# Design review: a helical minibinder against a polyketide cyclase

The target is a polyketide cyclase from Pseudomonadota.

Target sequence: MSQRRITLVMPASAAQTFEAFHNHSVRMQWDTLLSRAGVEGGGSHPYKNAITFNQGRGWKRYFAMRTRFVNYVPAKVAAAVLVEPAGWFDGWSASMRHRDLDNATSELIYTFNVRLRPRWLGWLLDPLANRLFEHETRQRFAAMAEYLRRHPINSHEKSPDL

Starting binder sequence: QDDDDDDDFSELSELVASALAALEALIDALWVKLFALFQKGPNSGNPEKARKLIKKLVKKLYEVLDEIEALEAEADELEEAFARRLR

Predicted structure:
Amino acid sequence: MSQRRITLVMPASAAQTFEAFHNHSVRMQWDTLLSRAGVEGGGSHPYKNAITFNQGRGWKRYFAMRTRFVNYVPAKVAAAVLVEPAGWFDGWSASMRHRDLDNATSELIYTFNVRLRPRWLGWLLDPLANRLFEHETRQRFAAMAEYLRRHPINSHEKSPDL
Amino acid sequence: QDDDDDDDFSELSELVASALAALEALIDALWVKLFALFQKGPNSGNPEKARKLIKKLVKKLYEVLDEIEALEAEADELEEAFARRLR
């Protein structure tokens, strides 16, 4: 019972933010919490029903997670679920939604839930895991925001957004 | 107050980042210990001692997370204060 929500304003459009997160070539440039990640079958971008793999750092470094995109609408929403238990994870799901606020900023809403195994310790472990995942995810989004500030899509337009 | 100096905010930001990294390393170490105890399971000879240690490690993990969240809130406050000075 530990679904959590993160709401942030990103210094980029919904399209740029979505691209920075889901283009795995770009994501590996800024996401210091990943040791490796990719789309199974090749390519840099997921799609509906695509399976991605990712391997974290720290307490998640001992296993790779396989997630399936159950919804994928570029610049608007992506949702994924863990395909099968991995390492300490029994289940995982997340939804990321974007909404433009103005020409240079967007709102990101990220909702997630983590379940650890064994399930008989879930009442004790799941709240802890969800808090820790939220902390790591906020770090991830801060790194993405920093990346987006350094790589504005409108550099050739020279339009400062304030 | 601080002098609202950019160098002061930069130094504080680095100190906060270093403290967060240390707390995350502690989280990682505590998780490894917790799951090592779990891998041994109830067949490790002394299940009462194992259960007590599991509860102790989980309690410590919550305490470290509380510290991390408090430090992050402080960092956010510093960034907001800095942004307000620039306006």

No laboratory measurements lie behind this review; the structures and the binding outcomes are all computational predictions.

## p.Trp31Met + p.Pro47Arg

Trp31, in the binder's first helix, lay across a broad patch of the target: Trp59, Trp88, Leu116, Leu125, Leu128 and Leu132. Pro47, in the second helix, had no steady target contact. When p.Trp31Met + p.Pro47Arg was introduced into the starting design, predicted binding to the target improved, and both changes were carried forward. The binder settled into a shifted pose, with Met31 against the target's Tyr62 and Trp88 and Arg47 against its Trp120. Arg47 may have helped, since a positive charge sits well beside an aromatic ring, but the two changes were not separated.

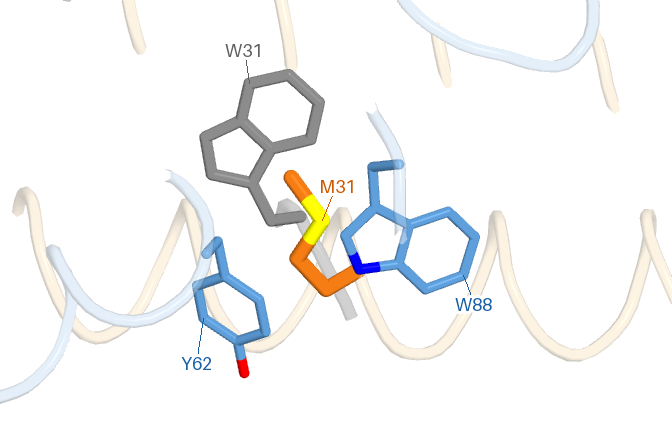
p.Trp31Met with the target's Tyr62 and Trp88, the old binder laid onto the new pose; the old side chain is gray, the new one orange and the target's residues blue. These views use one predicted model apiece and draw its polar contacts as dashes; the discussion ignores those that don't recur across predictions.

## p.Leu34Ile

Leu34, in helix 1, rested against the target's Trp88 and Leu125. Note on p.Leu34Ile: it was predicted to weaken affinity for the target severely, so Leu34 stayed. The model gave no reliable placement for the variant, so contacts cannot explain the loss. Isoleucine is as greasy as leucine and about the same size, which suggests that side-chain shape was the problem.

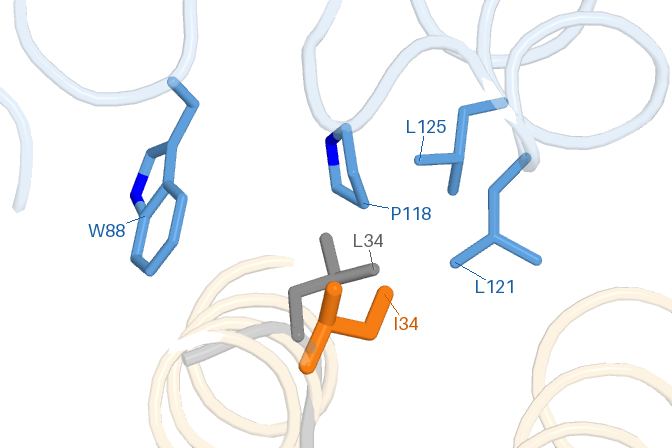
p.Leu34Ile near the target's Trp88, Pro118, Leu121 and Leu125.

## p.Tyr62Asn

Tyr62, in helix 2, lay against the target's Leu128 and Arg131, and its side chain hydrogen-bonded to the backbone of Leu128. With p.Tyr62Asn installed, the binder was predicted to prove superior, and Asn62 joined the working design. Asn62 hydrogen-bonded to the target's Arg131 through both its side chain and its backbone. A small polar side chain probably suits this charged neighbor better than a bulky ring does. As this was a lone change, the predicted gain belongs to it.

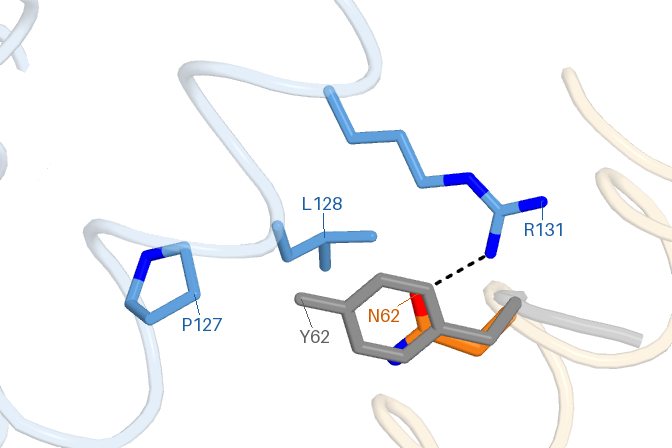
p.Tyr62Asn beside the target's Pro127, Leu128 and Arg131.

## p.Phe38Lys + p.Ile54Ala + p.Glu72Lys

Phe38, in helix 1, lay against the target's Arg117. In helix 2, Ile54 made light contact with the target's Leu121, Leu124 and Leu125, while Glu72 hydrogen-bonded to His135 and rested against it. For this variant, predicted affinity relative to the working design fell sharply, and none of the changes was kept. Lys38 moved to the target's Pro118, Ala54 kept its light contacts, and Lys72 touched nothing steadily. Losing the link to His135 is a plausible cause, though the three changes cannot be told apart.

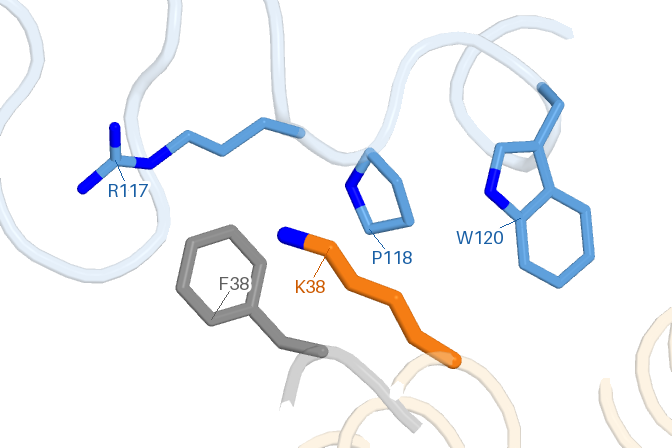
p.Phe38Lys near the target's Arg117, Pro118 and Trp120.

## p.Val32Glu

Val32, in helix 1, made no steady contact with the target. When p.Val32Glu was introduced into the working design, predicted binding was left essentially unchanged, and Val32 stayed. Glu32 made no steady contact either, which probably accounts for the result. Elsewhere, the binder's Asp28 formed a salt bridge with the target's Arg61, without visible benefit.

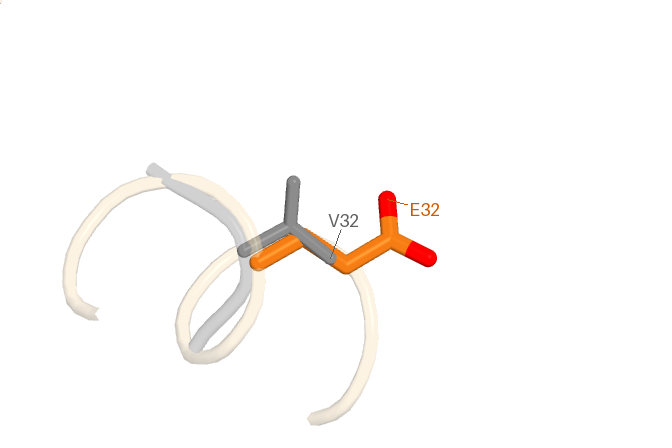
p.Val32Glu, with no target residue close enough to be drawn.

## p.Leu20Ile + p.Lys55Arg + p.Glu69Pro

Leu20, in helix 1, only grazed the target's His135. In helix 2, Lys55 lay against Leu124, and Glu69 formed a salt bridge with Arg131. Note on this trio: it was predicted to weaken affinity for the target severely, and the working design stood. No trustworthy pose emerged, so the new contacts are unknown. Proline is a likely culprit, because it disrupts helices and cannot replace glutamate's charge, but the trio was never split.

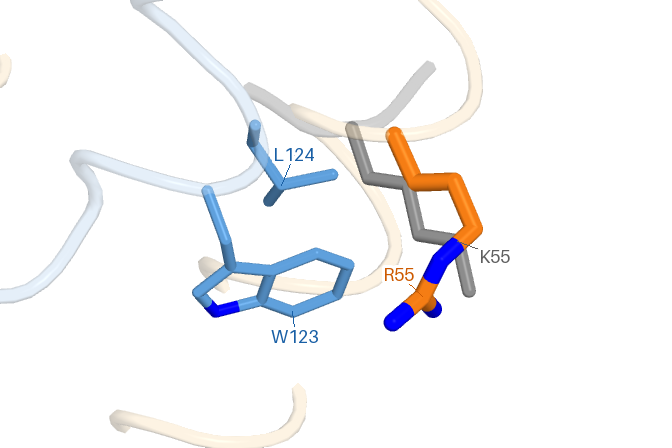
p.Lys55Arg near the target's Trp123 and Leu124.

## p.Glu24Val + p.Leu61Phe

Glu24, in helix 1, had slight contact with the target's Trp59, and Leu61, in helix 2, sat against Leu128. With p.Glu24Val + p.Leu61Phe installed, the binder was predicted to prove far inferior, and both changes were dropped. Again the model could not place the binder dependably. Phenylalanine is larger than leucine and may not have fitted at Leu128, but either change could be to blame.

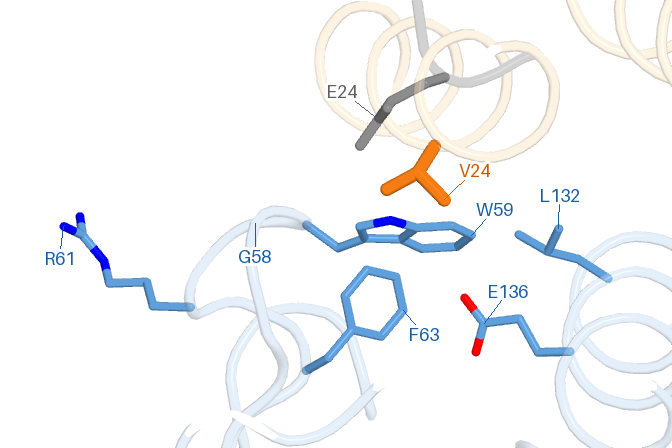
p.Glu24Val near the target's Gly58, Trp59, Arg61, Phe63, Leu132 and Glu136.

## p.Leu37Ala + p.Phe38Tyr + p.Ser44Thr

All three positions are in helix 1. Leu37 lightly contacted the target's Trp120 and Leu121, Phe38 lay against Arg117, and Ser44 reached nothing steadily. For this variant, predicted affinity relative to the working design stayed level, and the changes were not adopted. Ala37 still skimmed Trp120, Tyr38 made slight contact with Pro118, and Thr44 remained without a partner. Probably little was at stake, as most of these contacts were weak to begin with.

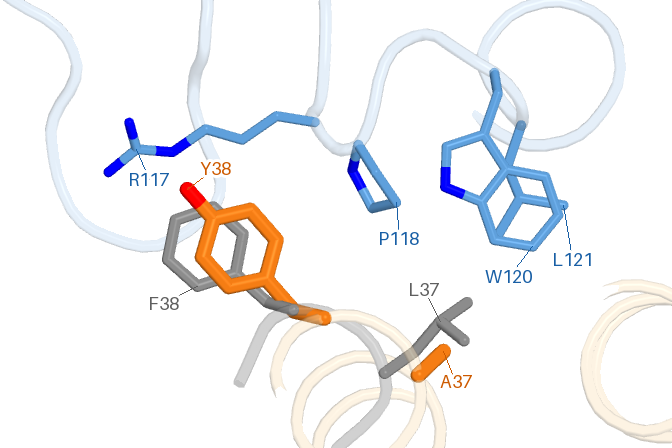
p.Leu37Ala and p.Phe38Tyr near the target's Arg117, Pro118, Trp120 and Leu121.

## p.Ile54Val

Ile54, in helix 2, lightly met the target's Leu121, Leu124 and Leu125. When p.Ile54Val was introduced into the working design, predicted binding stayed essentially the same, and Ile54 was retained. Val54 sat more firmly against Leu121 and Leu124, but the binder's Val58 lost its contact with Leu124. Valine is only slightly smaller and just as nonpolar, which likely explains the small effect.

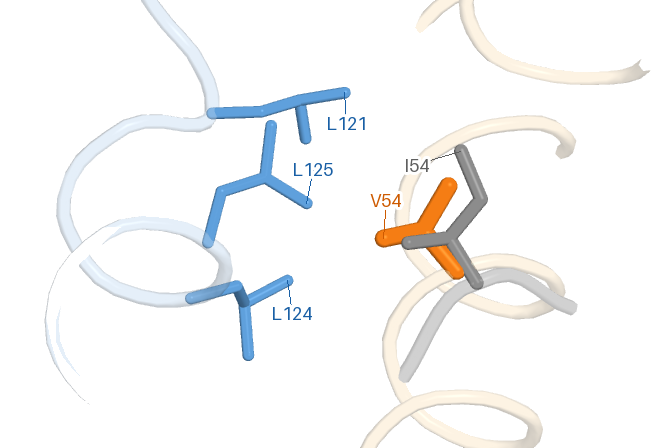
p.Ile54Val beside the target's Leu121, Leu124 and Leu125.

## p.Asp3Glu + p.Asp4Glu + p.Val32Glu

Asp3, Asp4 and Val32, all in helix 1, had no steady target contact. Note on this variant: it was predicted to leave affinity for the target as it was, and the working design stood. None of the three new glutamates reached the target steadily. Distance from the interface is the probable reason.

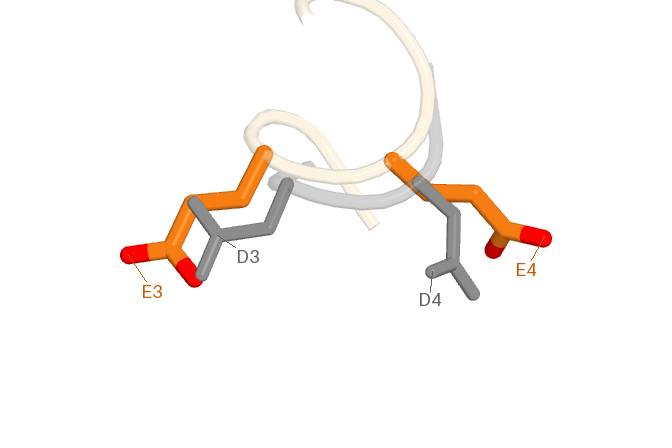
p.Asp3Glu and p.Asp4Glu, with no target residue close enough to be drawn.

## p.Leu37Asp

Leu37 was still in place, lightly contacting the target's Trp120 and Leu121. With p.Leu37Asp installed, the binder was predicted to prove inferior, and the change was rejected. Asp37 kept no steady target contact. Alanine here had been tolerated alongside two other changes, so the likely trouble is a negative charge near nonpolar surface, more than lost size.

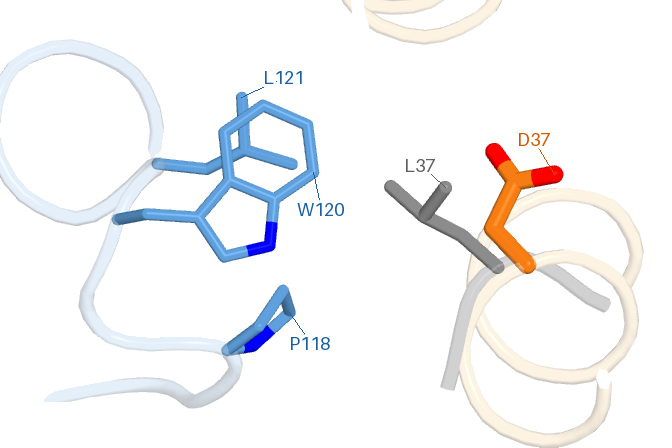
p.Leu37Asp near the target's Pro118, Trp120 and Leu121.

## p.Met31Lys + p.Val58Asn + p.Asn62Leu

Met31 made light contact with the target's Trp59 and Tyr62. In helix 2, Val58 sat against Leu124 and Leu128, and Asn62 held its hydrogen bonds to Arg131. For this variant, predicted affinity relative to the working design dropped steeply, and nothing was carried forward. The pose was too uncertain to read contacts from. The changes put a polar group by the leucines and a nonpolar one by the arginine, a likely mismatch, though the cause was not isolated.

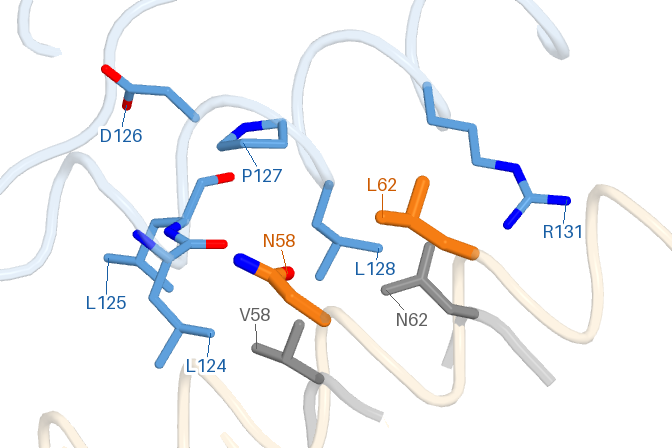
p.Val58Asn and p.Asn62Leu near the target's Leu124, Leu125, Asp126, Pro127, Leu128 and Arg131, the variant laid onto the earlier design's pose.

## p.Met31Lys + p.Leu37Ile

Here Met31 and Leu37, both light contacts in helix 1, changed together. When this pair was introduced into the working design, predicted binding was essentially unaltered, and the original residues stayed. Lys31 lay against the target's Trp88, while Ile37 still skimmed Pro118, Trp120 and Leu121. Lysine's long carbon chain can probably cover an aromatic surface much as methionine does.

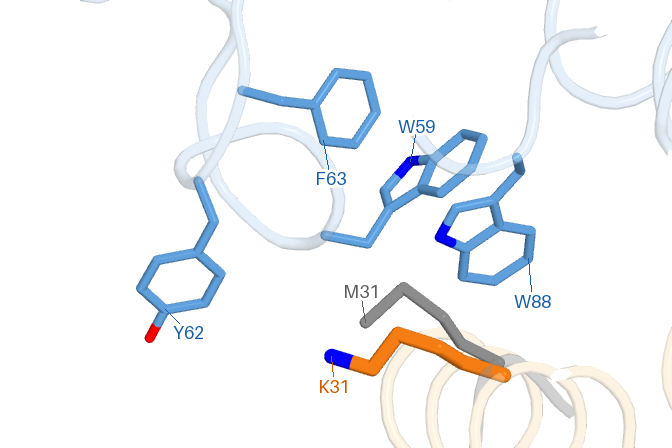
p.Met31Lys near the target's Trp59, Tyr62, Phe63 and Trp88.

## p.Leu23Met + p.Glu72Ala

Leu23, in helix 1, lay against the target's Leu132, and Glu72 hydrogen-bonded to His135. Note on p.Leu23Met + p.Glu72Ala: the pair was predicted to weaken affinity for the target severely, and neither change was kept. Met23 held Leu132 and added His135, whereas Ala72 had no steady contact. Alanine's side chain cannot hydrogen-bond, so the lost tie to His135 is the likelier cause, though not a proven one.

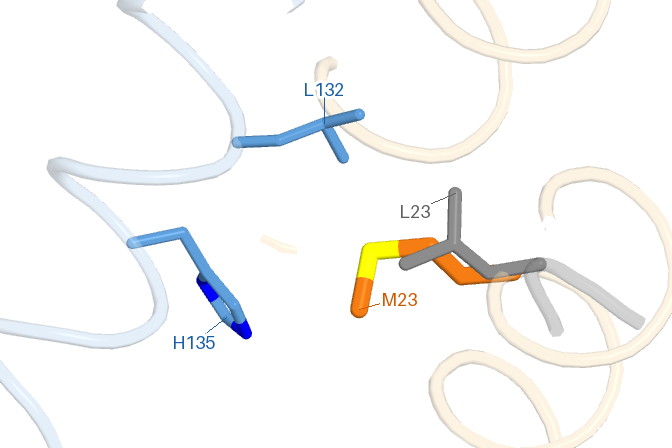
p.Leu23Met beside the target's Leu132 and His135.

## p.Glu24Tyr + p.Phe38Val + p.Pro42Glu

All three positions are in helix 1. Glu24 slightly contacted the target's Trp59, Phe38 lay against Arg117, and Pro42 had no steady partner. With these changes installed, the binder was predicted to prove superior, and all three were carried forward. The pose shifted. Tyr24 rested against His135 and hydrogen-bonded to Gln139, Val38 met Pro118 and Leu121, and Glu42 lay against Pro118 and hydrogen-bonded to Trp120. The added polar contacts may explain the gain, but credit cannot be divided among the three.

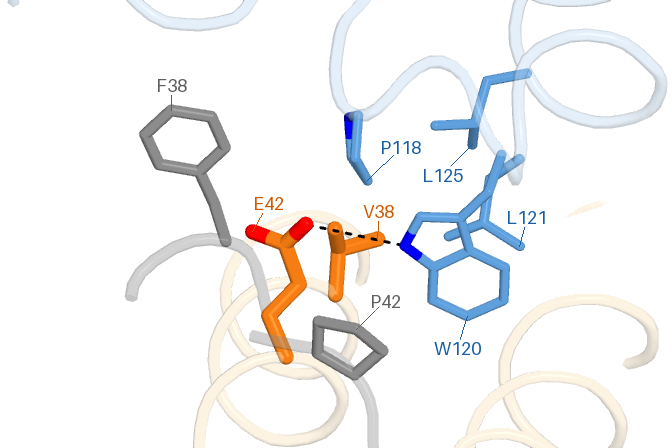
p.Phe38Val and p.Pro42Glu near the target's Pro118, Trp120, Leu121 and Leu125, the old binder laid onto the new pose.

## The best design

This last variant was the best overall, predicted to bind far better than the starting design. It carries p.Glu24Tyr, p.Trp31Met, p.Phe38Val, p.Pro42Glu, p.Pro47Arg and p.Tyr62Asn.

Final binder sequence: QDDDDDDDFSELSELVASALAALYALIDALMVKLFALVQKGENSGNREKARKLIKKLVKKLNEVLDEIEALEAEADELEEAFARRLR

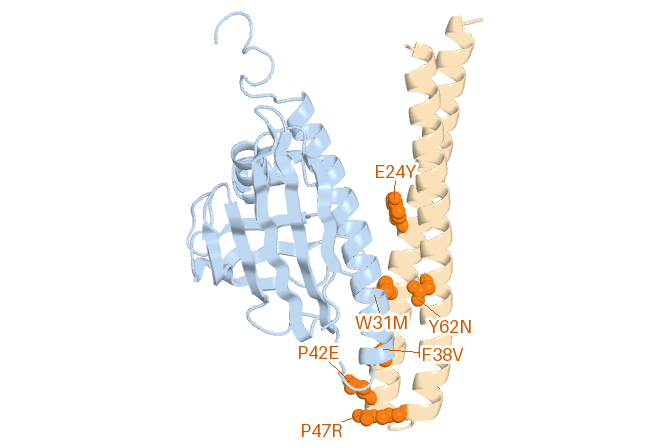
The whole final complex, target pale blue and binder pale orange, with the side chains that differ from the start as orange spheres.

## What this target wants from a binder

The predictions favor a nonpolar core flanked by well-placed polar groups. In helix 1, Leu34 should stay leucine, as even isoleucine was costly. Position 37 appears to accept nonpolar side chains of different sizes, but not aspartate. Position 31 seems tolerant: methionine and lysine both served. In helix 2, Ile54, Val58 and Leu61 face the target's leucines; valine also suits position 54, while polar or bulkier replacements at 58 and 61 appeared only in failed combinations.

Around the target's Arg131 and His135, polar side chains are favored. Asn62 is the best-supported choice, Asp66 and Glu69 supply salt bridges to Arg131, and Glu72 looks worth keeping, since both variants that lost it fell badly, though always with other changes. Tyr24, Val38, Glu42 and Arg47 belong to the best design, but their separate worth is untested. Avoid proline within helix 2's contact face, and expect little from changes at positions 3, 4 and 32, which do not reach the target.